Engineer: The target is a response regulator of citrate/malate metabolism from an unclassified Variovorax, possibly just one domain of it: MPLITFVAEDSEIVLDALIQALERLVQARVIGTATTAADSIAWLVANAEEWDLAVIDLYLNQGTGLEILTAVAERLPWQRVAILAIDPADPVRETCLSLGANAVFDKSTQLESFIEFCGRAGKSASTL

The starting binder is a nanobody, numbered sequentially along its chain: QVQLQESGGGLVQTGGSLRLSCKASGRTSSILRMAWSRQAPGKQREFVASIPWKLDGTYYSGSVKGRFTVSRDNAKETVYLQMNDLKPEDSAVYYCAARVLDDDYTYVNDYQYWGRGTQVTVSS

This is the structural model for those sequences.
């Protein structure tokens, strides 16, 4: 089964690149996207048992990824949330993880780490 | 390494209240989030409530929302669960759990450290 994925991103160029990377390199299926925190929360809650991965840009035109994180802080065991940000400082990373993110990646320098993380996501993914 | 010790369980009548405590010790600076879960005999463990260690952002299961409140006192390294309007279906062993920062990135939504639990019994 493909990795059922949601993406919150307000840049059309970045969103297109993310979808292509996810679908080609991770064999994900992006079934939802949103450009605001409110729309992201609405989608993720309405589909609370249907997604495996949420990829969330920390800074959106309207709202922040922190609001989205809070809304999905507790979720099904295999559901993963990755935060993408430009140059995330340590306090920002710690805040995201404390609010429920599984990982935080620098959008510009950590694409390989992000893809590796996504490759381990899904219902069959498990680590000791 | 984090050690967790629950206390405050007991027998209480329907409609009553109890307050559980969970004392954390060890590498508590690594804690990101604390949670309460519970398990009744013959049932799967279920999530009750959680709170970030240093931030606001409490989260509650639907079955306890409005009746239970999770809180913390970081100076005492302790998390609390105030349980009001208790019902017989709240009877369970209540576990405290901690999600910590580690070098392995958590690929699932796991709490890595668990206490031994404290029994709550709500009588009709």

Where does it sit?

Analyst: The structures are computed, and every outcome reflects how a prediction rates the interface, with nothing measured. The site centres on target residues Thr70 to Gln79 and Arg93 to Ala103, plus Phe117 and Arg120. The target's Glu74, in a loop, meets the binder's Arg33, Phe47, Ser50, Tyr59 and Tyr111. Each round is compared with the reference, the best design so far.

Engineer: What happens with lysine in place of the binder's Arg33, in CDR1?

Analyst: It scores below the reference. Arginine forms a salt bridge with target Glu74 and hydrogen-bonds to the backbone of target Ser98, while the lysine variant has no reliable pose. Charge alone seems insufficient, perhaps because linking both partners takes arginine's broad, branched tip.

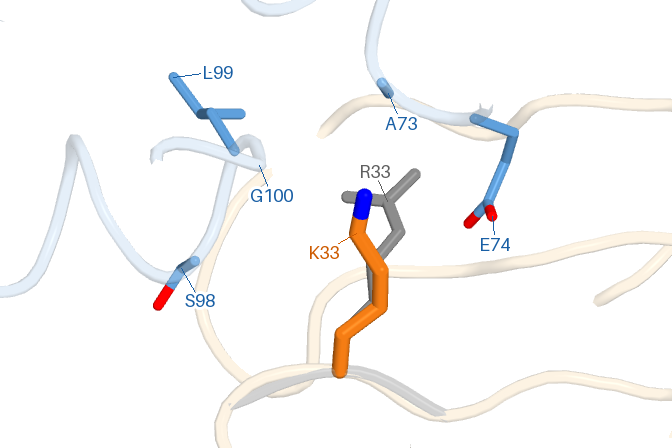
Lysine in place of Arg33, overlaid on the earlier pose, with the old side chain gray, the new one orange and target residues, including Glu74 and Ser98, blue. The close-ups each come from a single predicted structure, whose polar contacts are dashed; the text counts only contacts that most of the models share.

Engineer: And isoleucine in place of Asn109, in CDR3?

Analyst: That comes out behind in the prediction, and its placement is uncertain. Asparagine hydrogen-bonds to the target's Arg75 and Asn102 and to the backbone of its Leu76 and Gln79. A hydrocarbon side chain cannot make those bonds, which probably explains the loss.

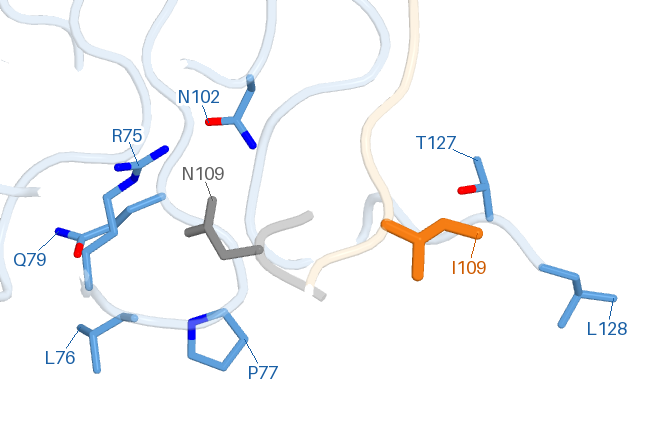
Isoleucine in place of Asn109, overlaid near target Arg75, Leu76, Gln79 and Asn102.

Engineer: What about lysine in place of Tyr111, also in CDR3?

Analyst: The variant falls behind the reference. Tyrosine hydrogen-bonds to target Glu74. Lysine could in principle pair with that acid, but no dependable pose emerges, suggesting that a hydroxyl held on a rigid ring fits better.

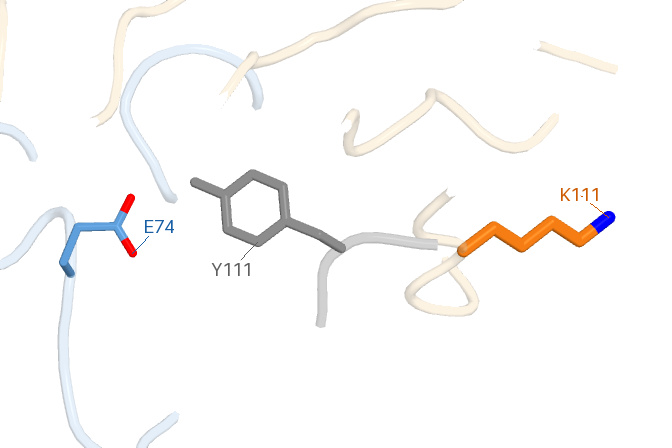
Lysine in place of Tyr111, overlaid beside target Glu74.

Engineer: How does proline in place of Tyr59, in CDR2, fare?

Analyst: It scores lower and cannot be placed with confidence. Tyrosine rests against target Ala73 and Glu74. Proline removes that broad surface and constrains the backbone, and either could be the cause.

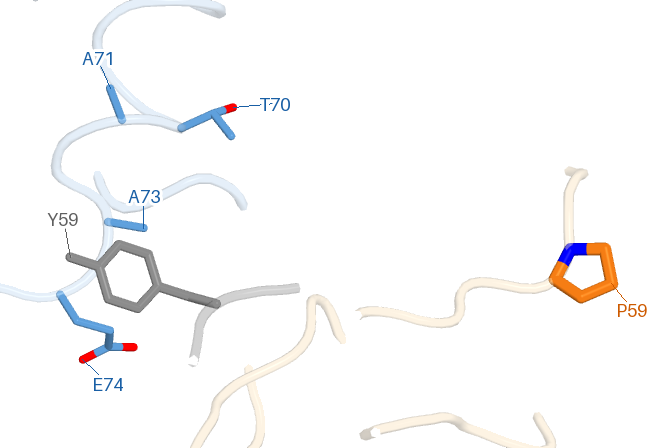
Proline in place of Tyr59, overlaid near target Ala73 and Glu74.

Engineer: Suppose CDR2 takes valine in place of Pro52 and asparagine in place of Leu55?

Analyst: Together they come out behind, with no trustworthy pose. Pro52 only grazes target Ser98 and Leu99, while Leu55 lies against target Thr95. A looser loop or lost nonpolar contact could be responsible, but this round cannot separate the replacements.

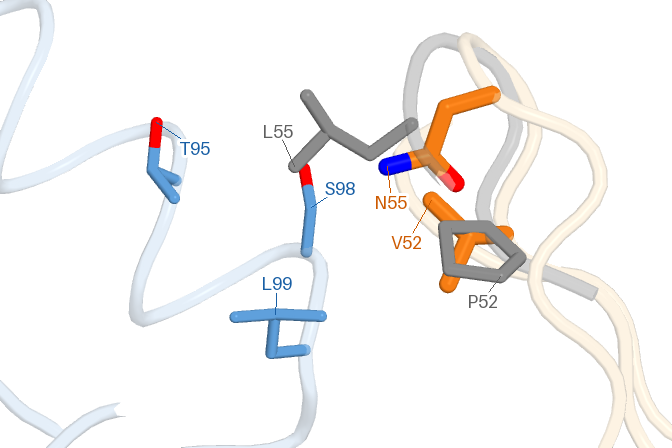
Valine in place of Pro52 and asparagine in place of Leu55, near target Thr95, Ser98 and Leu99.

Engineer: What does glutamate in place of Thr106, in CDR3, do?

Analyst: It comes out far ahead in the prediction and becomes the reference. Threonine scarcely reaches target Asn102 and Phe117, whereas glutamate forms a salt bridge with target Arg120. Its added length and negative charge appear to put an underused position to work.

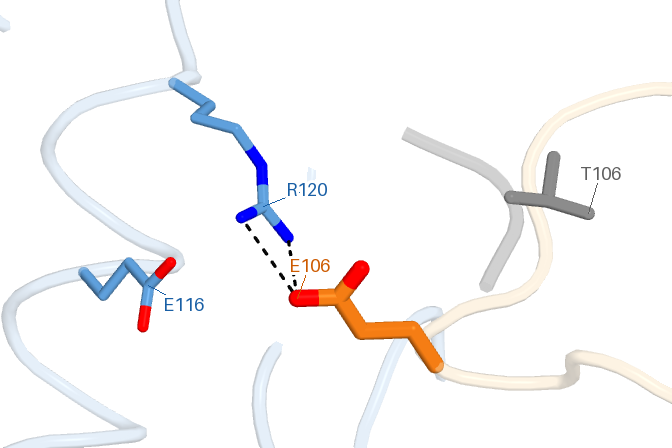
Glutamate in place of Thr106 near target Glu116 and Arg120, with the old binder overlaid on the new pose.

Engineer: And aspartate in place of Tyr111?

Analyst: That scores far below the reference. Tyrosine both touches and hydrogen-bonds to target Glu74, while the variant has no reliable pose. Aspartate would set one acid beside another, but since lysine also lost here, the missing ring and hydroxyl probably matter too.

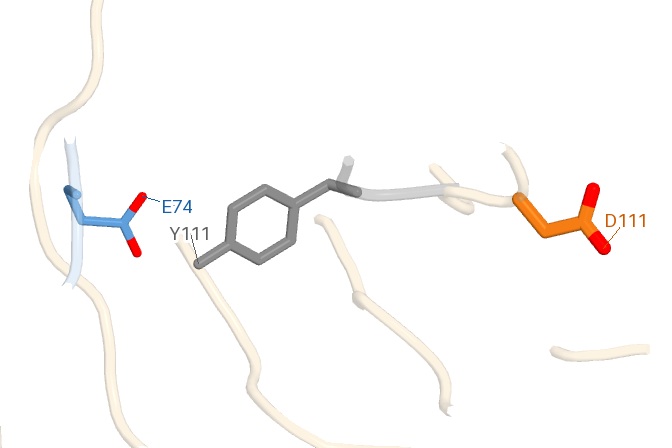
Aspartate in place of Tyr111, overlaid beside target Glu74.

Engineer: What about valine in place of Leu55?

Analyst: This one scores above the reference and is carried forward with Glu106. Leucine contacts target Thr95 and Leu99, and valine keeps only Leu99. The binder's Tyr59 also loses a hydrogen bond to the backbone of target Glu74, so the contacts do not explain the gain.

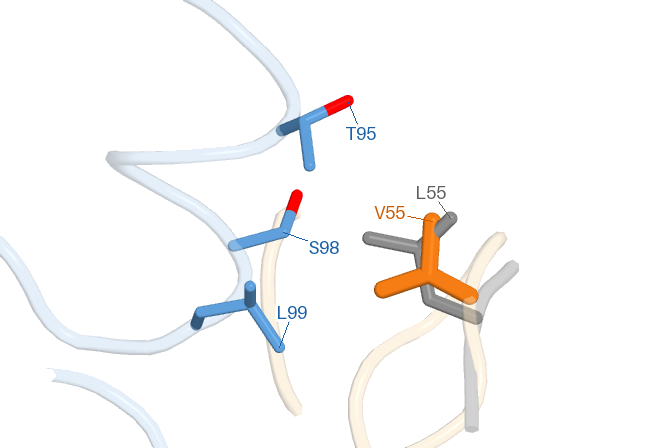
Valine in place of Leu55, near target Thr95, Ser98 and Leu99.

Engineer: Next door in CDR2, how does proline in place of Asp56 do?

Analyst: The prediction puts it behind. Either residue merely brushes target Leu99, and the binder's Lys54 even gains contact with target Glu94. The cost may lie in the loop's shape, though the contacts leave that open.

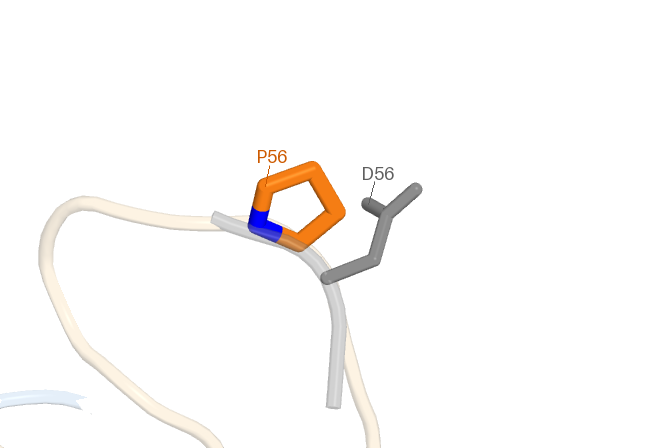
Proline in place of Asp56, with no target residue near enough to be drawn.

Engineer: Take valine in place of Leu32, in CDR1, with arginine in place of Ser50, in CDR2.

Analyst: The pair comes out far behind, and the pose shifts. Leucine lies against target Leu97 and Ser98; valine meets Glu94 and Leu97, and its backbone hydrogen-bonds to Ser98. Serine's hydrogen bond to target Glu74 gives way to one from arginine to the target's Ala73 backbone, with the positive target Arg75 close by.

The binder's Arg33 trades its Glu74 salt bridge and Ser98 bond for contacts with target Leu97, Gly100 and Ala101, and the binder's Phe47 leaves Glu74 too. Disruption around that acid plausibly outweighs the new contacts, though neither replacement can be blamed alone.

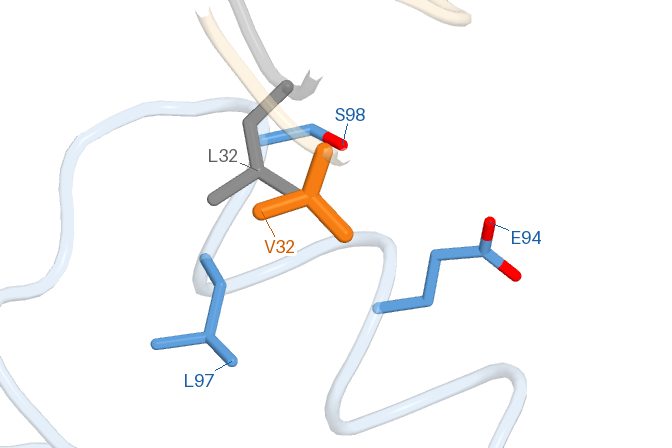
Valine in place of Leu32, near target Glu94, Leu97 and Ser98.

Engineer: What of glutamate in place of Ser50, with asparagine in place of Asp110 in CDR3?

Analyst: They score far below the reference, with no dependable placement. Asp110 hardly touches target Pro77, whereas Ser50 hydrogen-bonds to target Glu74, which glutamate might repel. That is only a suspicion, because both positions change together.

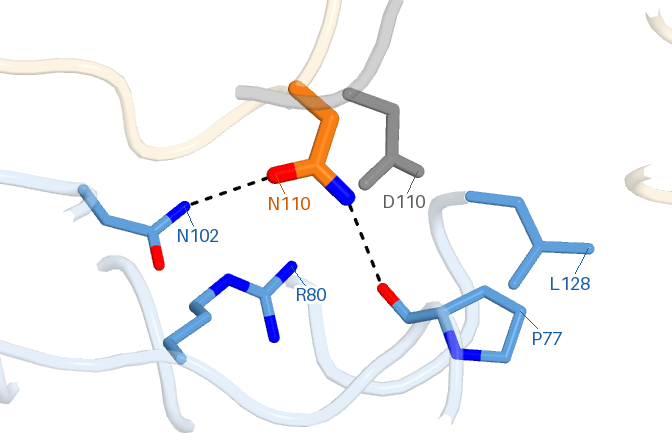
Asparagine in place of Asp110, near target Pro77, Arg80 and Asn102.

Engineer: And lysine in place of the binder's Arg99, in CDR3?

Analyst: It comes out about level, so the reference keeps arginine. Arginine hydrogen-bonds to the backbone of target Leu97 and Ala101, while lysine makes no consistent target contact. Those bonds apparently add little to predicted binding.

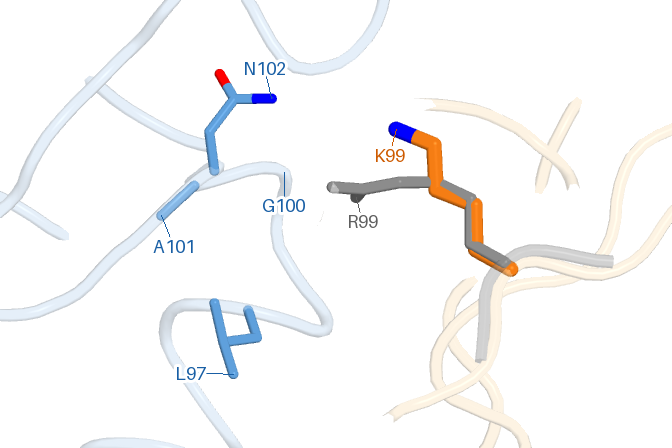
Lysine in place of Arg99, near target Leu97 and Ala101.

Engineer: How about proline in place of Val55?

Analyst: That lands far behind in the prediction. Valine sits against target Leu99, but the proline variant cannot be placed reliably. Both are small and nonpolar, so proline's backbone constraint is a likely cause.

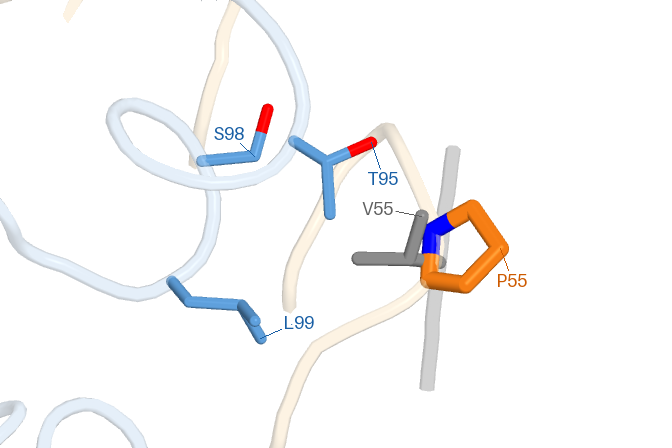
Proline in place of Val55, overlaid near target Thr95, Ser98 and Leu99.

Engineer: What follows from phenylalanine in place of Tyr59, with threonine in place of Val108 in CDR3?

Analyst: The pair comes out ahead, and both join the reference. Tyrosine at this point touches only target Glu74, while phenylalanine also covers Ala73. Val108 contacts target Leu97 and hydrogen-bonds through its backbone to target Asn102, which threonine only skims.

Elsewhere, the binder's Glu106 gains contact with target Phe117 as the binder's Tyr107 loses it, and its Asn109 gains bonds to the backbone of target Leu76 and Pro77. CDR3 may be settling more favorably, but neither replacement is isolated.

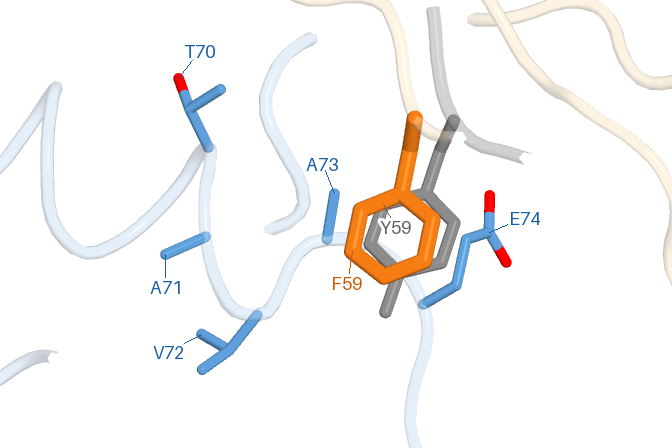
Phenylalanine in place of Tyr59, near target Ala73 and Glu74.

Engineer: And arginine in place of Phe59?

Analyst: It scores far below the reference. Arginine touches target Ala71 and Glu74 and hydrogen-bonds to the Ala71 backbone, but gives up phenylalanine's Ala73 contact and forms no salt bridge. This patch seems to prefer a flat, nonpolar face.

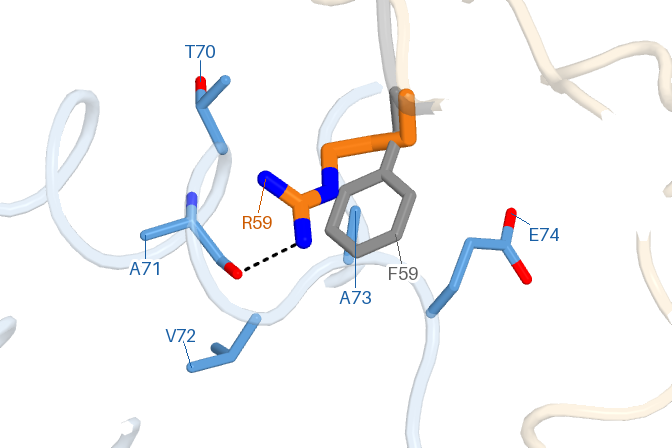
Arginine in place of Phe59, near target Ala71, Ala73 and Glu74.

Engineer: What about histidine in place of Phe59?

Analyst: Histidine comes out far behind. It keeps contact with target Glu74 but loses Ala73, so a smaller, more polar ring appears to be a poor substitute.

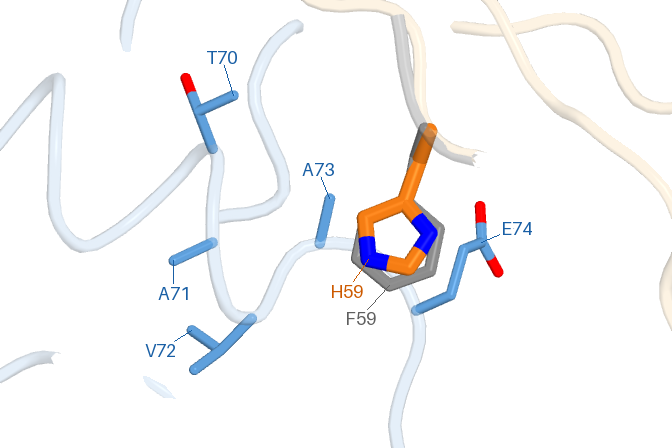
Histidine in place of Phe59, near target Ala73 and Glu74.

Engineer: Which design is best overall?

Analyst: The one carrying Val55, Phe59, Glu106 and Thr108 scores far above the start and has a confidently predicted interface: QVQLQESGGGLVQTGGSLRLSCKASGRTSSILRMAWSRQAPGKQREFVASIPWKVDGTFYSGSVKGRFTVSRDNAKETVYLQMNDLKPEDSAVYYCAARVLDDDYEYTNDYQYWGRGTQVTVSS

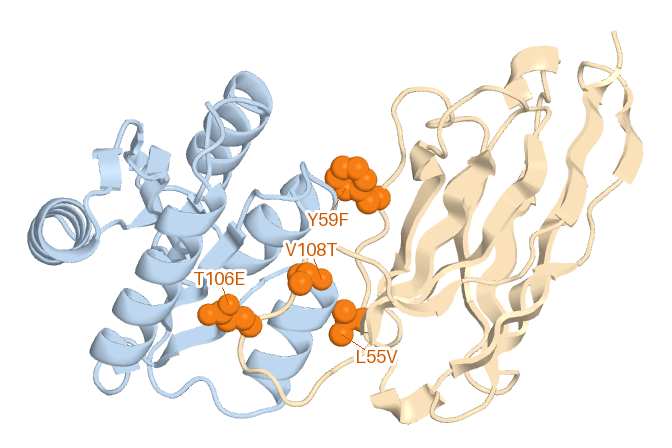
The whole final complex, with the target pale blue, the binder pale orange and side chains that differ from the start as orange spheres.

Engineer: So what does this target want from a binder?

Analyst: The predictions favor surrounding its Glu74 with a salt bridge from the binder's Arg33, hydrogen bonds from Ser50 and Tyr111, and the rings of Phe47 and Phe59. In CDR3, they favor an acid at 106 facing target Arg120 and an amide at 109 bonding to the target loop from Arg75 to Gln79. A compact, nonpolar valine at 55 suits target Leu99. In the final model, the binder's Leu32 and Tyr107 also cover target Leu97, and its Lys54 pairs with target Glu94.

They disfavor proline at binder positions 55, 56 and 59, lysine at 33, isoleucine at 109, either charge at 111, and arginine or histidine at 59. Charged residues at 50 also look risky, though they appear only in paired replacements.